Researcher: The target is a Planctomycetales protein of the nucleotidyl transferase AbiEii/AbiGii toxin family, possibly just one domain of it.

Target sequence: MMFPVDAFQNTLRKASECFDRLEIRFHLTGGITSILYGEPRMTQDIDLVIDPVATARQVDELISSIQEAGFVCDEKSIHLAIETAGMFQLFDRTELLKLDIYPRELIPGELDRSEQCEVFQKVIYPIASRQDTILSKLIWISKGSHKSRRDLRQLWRNSSSNEKTFVRKYAQQVQQEALLDQVLMEQDELE

Our starting design, a 64-residue minibinder: MSSFFDVINEMFELLEGLDYNAIKDELIEIVDEFLDSLDEESAEKFIKKVSDFAKKYRKLMAEQ

Where does it sit?

Modeller: Against the target's strand residues Q89 to F91 and L96 to K98, and nearby loops. The binder's first helix lays F4, F5, I8, M11 and F12 against target F91. Its second helix covers target L96 and forms salt bridges from K24 to target E95 and from D32 to target R93. All structures and outcomes here are computed, not measured.

Researcher: If M11I/L18F were made in the binder, would predicted binding suffer?

Modeller: Yes, severely. M11 rests against target F91, whereas I11 finds no lasting partner. Loop position 18 only grazes the target's N-terminus with either side chain. Binder V31 also loses target F91 and L96, and binder F12 loses K98, suggesting a wider loosening. The start remains the working design.

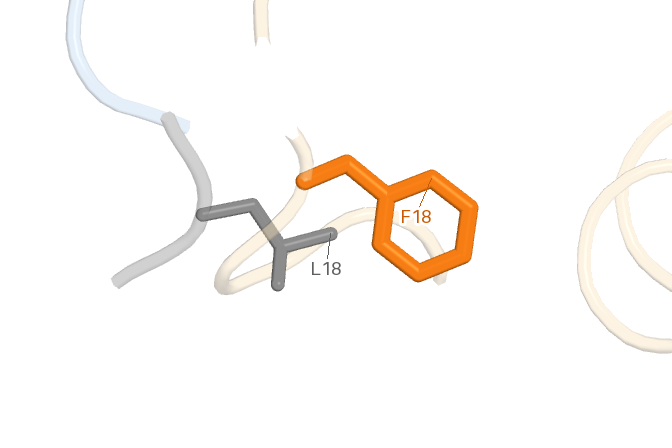
L18F, with no target residue near enough to draw, in the close-up colours of gray for old side chains, orange for new and blue for the target. Here and below, any dashes link polar atoms that lie close in one sampled model; only those that persist from model to model count as bonds in the text.

Researcher: Does S2A/N21G weaken or strengthen binding?

Modeller: It greatly weakens predicted binding, and the variant cannot be placed reliably. S2 has no regular contact and N21 only brushes target P4, so lost contacts explain little. Glycine's flexibility may unsettle the second helix.

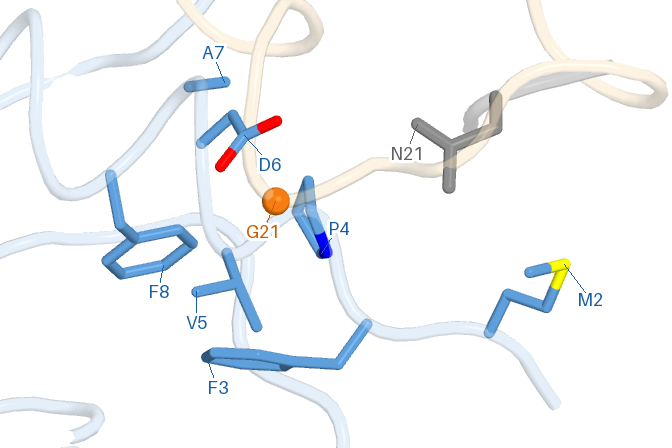
N21G, overlaid on the earlier design's pose, near target F3, P4 and A7.

Researcher: Does F12V/L15Q help or hurt?

Modeller: It hurts badly in the prediction, leaving the binder's position uncertain. F12, in the first helix, lies against target F91 and K98, a space that valine is probably too short to fill. L15 has no stable target contact here, though polar glutamine could disturb the binder's own packing.

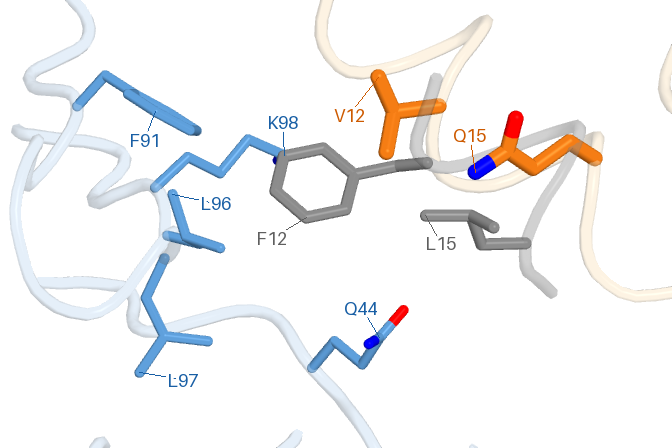
F12V/L15Q beside target F91, L96 and K98.

Researcher: Characterise the effect of F5Y/L35I.

Modeller: Strongly unfavourable for predicted binding, with no dependable pose. F5 nestles among target C73, Q89, L90, F91 and K98, where an added hydroxyl may not fit. L35, in the second helix, leans on target R93, and isoleucine branches closer to the backbone. Either change could be responsible.

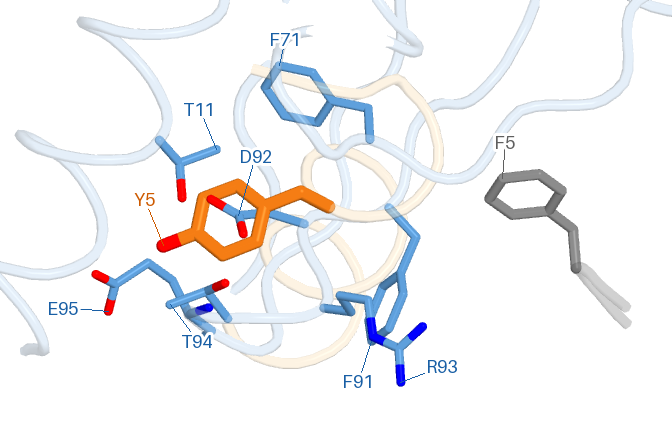
F5Y, superimposed on the earlier design's pose, with target F71, F91 and R93.

Researcher: Would binding suffer with F12L/N21D?

Modeller: Yes, it is predicted to suffer heavily, and no clear placement emerges. Leucine keeps position 12 hydrophobic but lacks the flat ring that meets target F91 and K98. Aspartate adds charge near target P4. Together with F12V, this hints that position 12 needs an aromatic, though neither change comes alone.

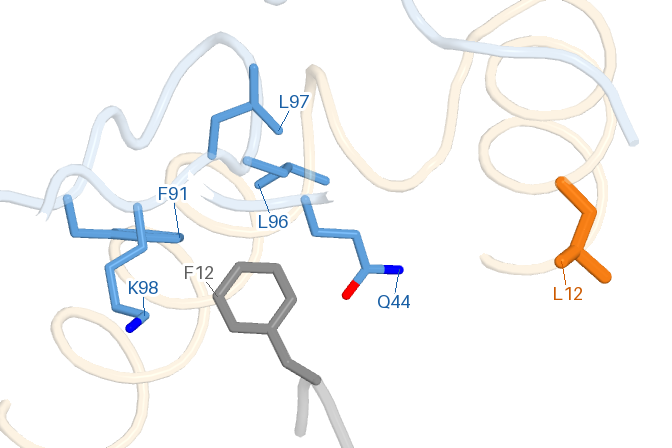
F12L, set onto the earlier design's pose, facing target F91, L96 and K98.

Researcher: Is binding weaker or stronger with D19E/D36W?

Modeller: Much weaker, as modelled, with the pose in doubt. Loop residue D19 holds no contact with the target, and D36 only skims target R93. Replacing an acid near that arginine with bulky tryptophan could be costly, but such faint contacts don't settle the cause.

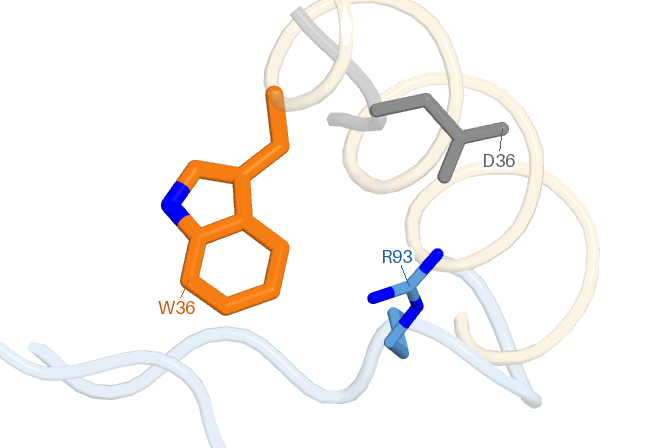
D36W near target R93, overlaid on the earlier design's pose.

Researcher: And D19V/I28L, help or harm?

Modeller: Considerable predicted harm, and no trustworthy complex. I28, in the second helix, presses against target L96. Leucine is the same size but branches differently, which may spoil that fit. Valine also removes a loop aspartate that might support the binder's fold.

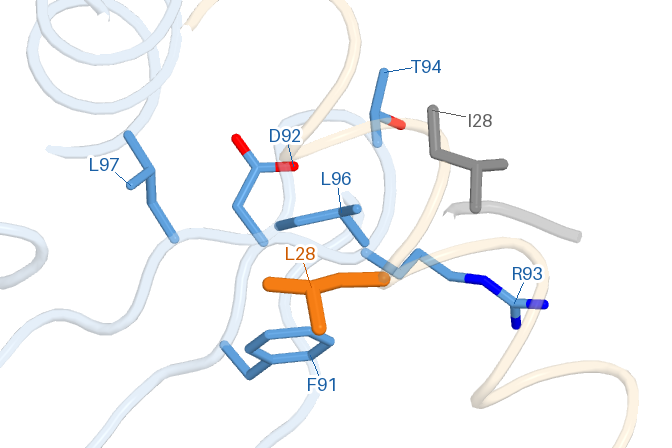
I28L, placed on the earlier design's pose, with target F91, R93 and L96.

Researcher: How would you characterise S3L/F12Y?

Modeller: Favourable: predicted binding improves, and this becomes the working design. Where F12 met target F91 and K98, Y12 lies against target M1, F3 and K98 and hydrogen bonds to the backbone of L96 and K98. Tyrosine keeps the ring and adds a hydroxyl that can pair with backbone groups, a plausible source of the gain. Position 3 stays out of contact, although S3L may contribute indirectly. The binder's own M1 also gains contact with target D74.

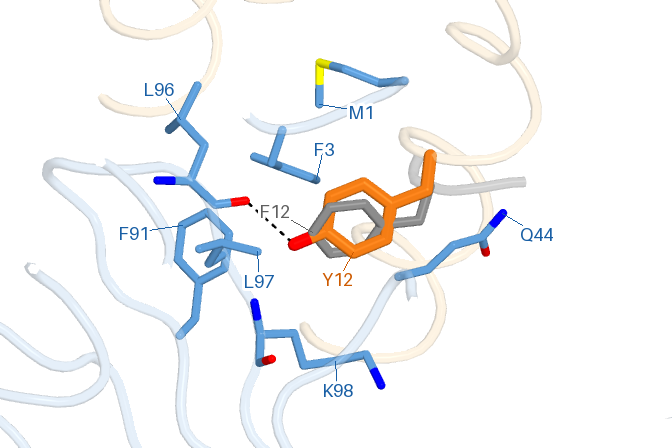
F12Y among target M1, F3, L96 and K98.

Researcher: If F4K/L15E were added, would binding suffer?

Modeller: Yes, predicted binding falls sharply and the placement becomes unreliable. F4 covers target V72 and F91. In the working design, L15 rests against target M1, and their backbones share a hydrogen bond. Both changes put charge against hydrophobic surfaces, which probably costs packing and favours exposure to water.

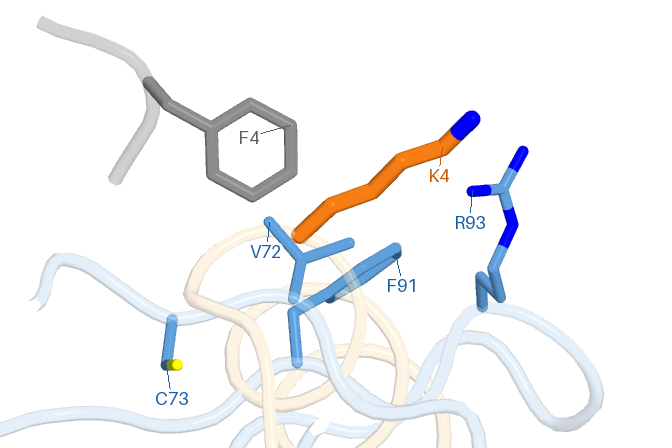
F4K, overlaid on the earlier design's pose, beside target V72 and F91.

Researcher: Does I8V/L15R strengthen binding or weaken it?

Modeller: It weakens computed binding greatly, with no settled pose. I8, in the first helix, touches target F91, and valine is a carbon shorter. Arginine brings charge next to target M1. Glutamine, glutamate and arginine at position 15 all appear in much poorer variants, so it may need to stay nonpolar.

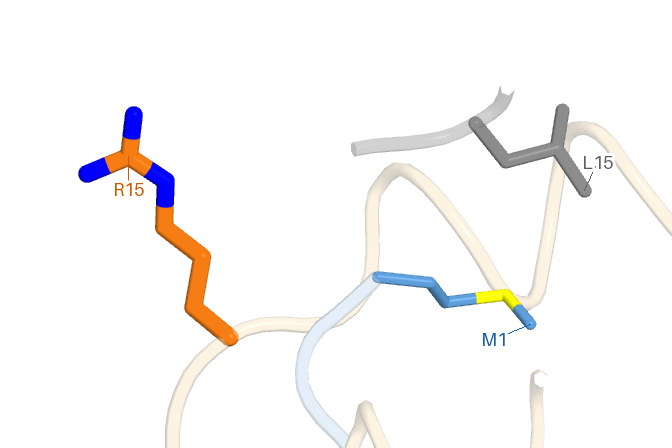
L15R next to target M1, superimposed on the earlier design's pose.

Researcher: Does I8R/L35K help or hurt?

Modeller: It is predicted to hurt a great deal, and the binding arrangement is unresolved. I8 contacts target F91, while L35 now spans target V72 and R93. Long, charged side chains probably replace that close packing poorly, and lysine could also repel R93.

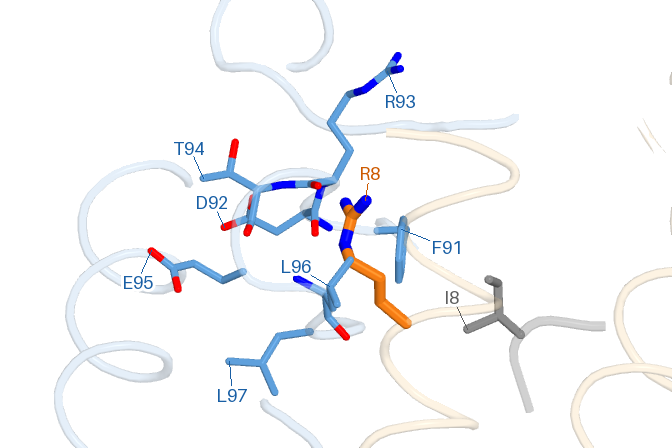
I8R, set onto the earlier design's pose, near target F91, R93 and L96.

Researcher: Characterise N9Q/E29K.

Modeller: Favourable: modelled binding improves, making this the working design. N9, in the first helix, by now only brushes target K98, and the longer Q9 lightly reaches both Q44 and K98. Position 29, in the second helix, has no lasting target contact either way, and binder M1 loses a backbone hydrogen bond to target D74. These contacts don't explain the gain. Glutamine's greater preference for helices, or the altered surface charge, might.

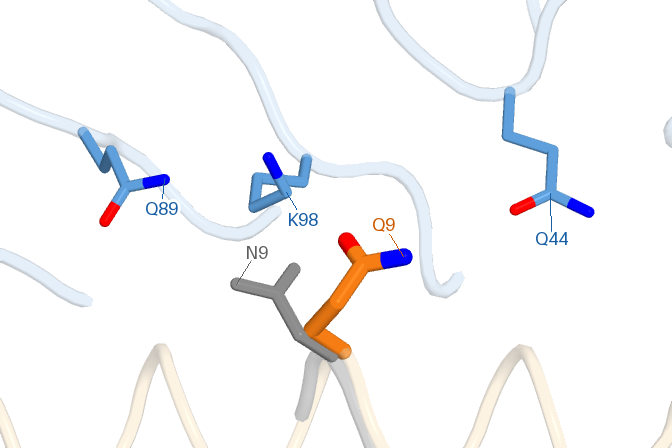
N9Q with target Q44, Q89 and K98.

Researcher: Would S2K/D32E make binding suffer?

Modeller: Yes, substantially in the prediction, which cannot locate the binder with confidence. S2 just grazes target D74, while D32 forms the salt bridge with target R93. Glutamate keeps the charge, but its extra length may misalign the pair. The lysine could equally be at fault.

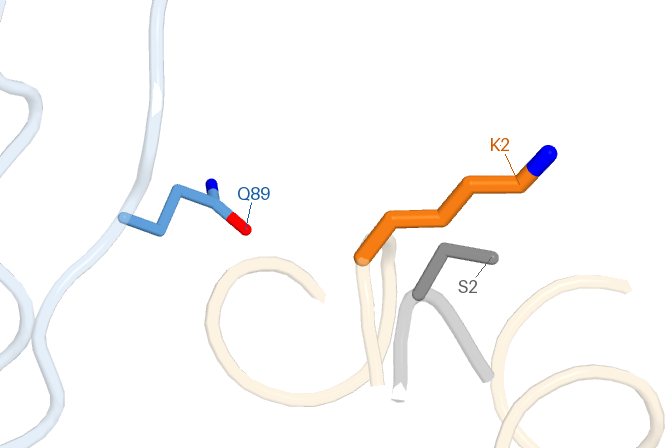
S2K near target Q89.

Researcher: Weaker or stronger binding with I23V/K56R?

Modeller: Far weaker, by prediction, and without a credible pose. I23, in the second helix, sits against target M1, so shortening it may leave a gap. K56, in the third helix, makes no sustained target contact, so any effect of arginine is probably indirect.

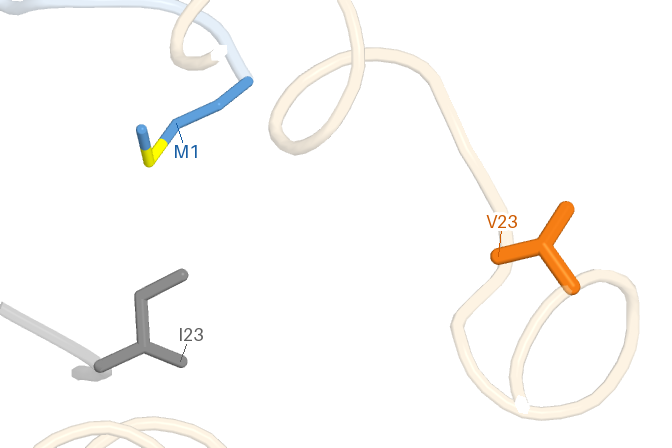
I23V beside target M1, placed on the earlier design's pose.

Researcher: Is F5L/L35Y a help or a hindrance?

Modeller: A hindrance: predicted binding drops, though less than in the other setbacks. F5 contacts target Q89, L90, F91 and K98, but L5 reaches only C73. Y35 retains leucine's contacts with target V72 and R93 and adds a hydrogen bond to R93. Binder S2 and M11 also pick up target D74 and F91, respectively. I infer that these gains fail to offset the lost ring at position 5, so the working design stands.

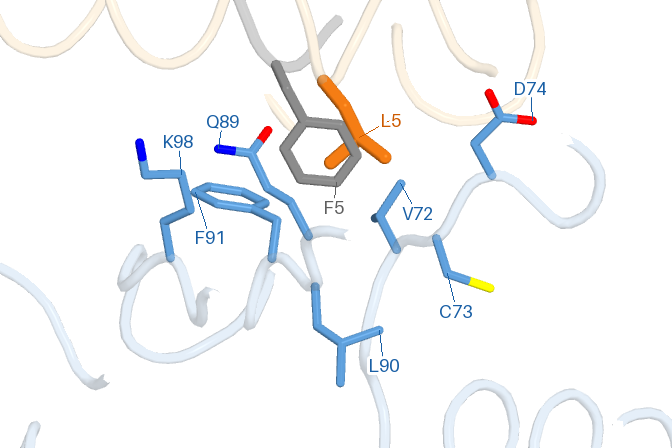
F5L with target C73, Q89, L90, F91 and K98.

Researcher: How would you describe the effect of E16T/D32L?

Modeller: Very unfavourable for expected binding, with an uncertain pose. Loop residue E16 has only a glancing contact with target M1, but leucine at 32 cannot form aspartate's salt bridge to target R93. With D32E, this suggests that both charge and reach matter, although each has a companion change.

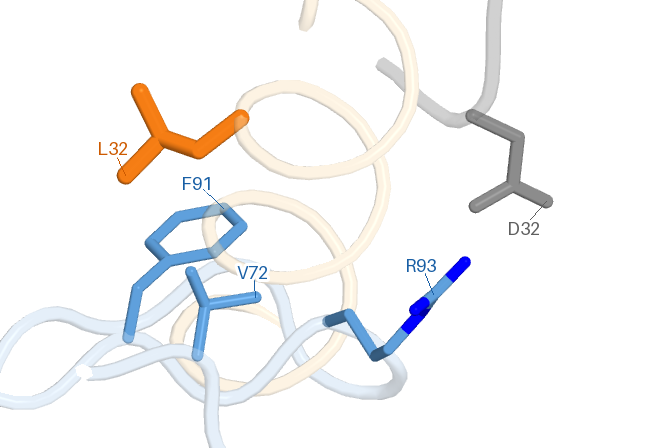
D32L, overlaid on the earlier design's pose, near target V72, F91 and R93.

Researcher: If Y12F/E16N were made, would binding suffer?

Modeller: Yes, predicted binding declines. F12 keeps tyrosine's contacts with target M1, F3 and K98 and also touches L96, but the hydrogen bonds to the L96 and K98 backbone disappear. N16 skims target M1, as E16 does, and also Q44. This supports a role for the hydroxyl, without excluding a cost from E16N.

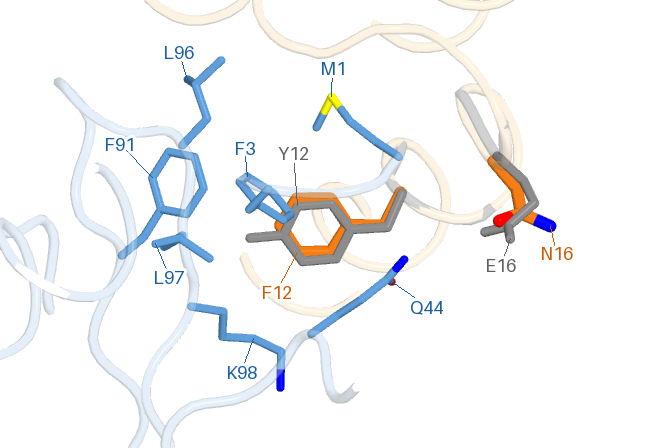
Y12F/E16N amid target M1, F3, Q44, L96 and K98.

Researcher: Which design is best overall?

Modeller: The one carrying S3L/N9Q/F12Y/E29K. Its predicted binding is far better than the start's, and its modelled interface is confident.

Final sequence: MSLFFDVIQEMYELLEGLDYNAIKDELIKIVDEFLDSLDEESAEKFIKKVSDFAKKYRKLMAEQ

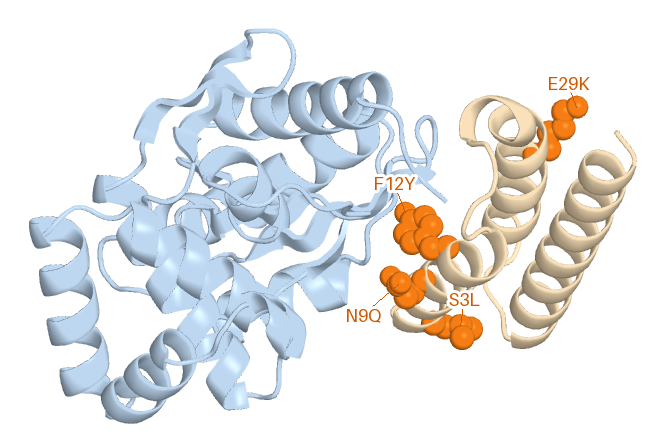
The whole final complex, with the target pale blue, the binder pale orange and side chains that differ from the start as orange spheres.

Researcher: What does this target want from a binder?

Modeller: The predictions favour hydrophobic cover around target F91, supplied by binder F4, F5, I8 and V31, with phenylalanine at 5 stretching across the strands to K98. At 12 they favour tyrosine, which combines ring packing with hydrogen bonds to the target's L96 and K98 backbone. Target M1 is met by binder L15, Y20, I23 and L27, and target L96 by L27 and I28, all nonpolar or aromatic. Binder L35 covers target V72 and R93.

Polar partners complete the interface: binder D32 pairs with target R93, while K24 forms a salt bridge and Y20 hydrogen bonds with target E95.

Because the changes come in pairs, the rules for single positions are inferences. On that basis, the predictions argue against charge at binder positions 4, 8, 15 and 35, losing the rings at 5 and 12, and replacing the aspartate at 32. Even shortening or rebranching the isoleucines at 8, 23 and 28 looks risky.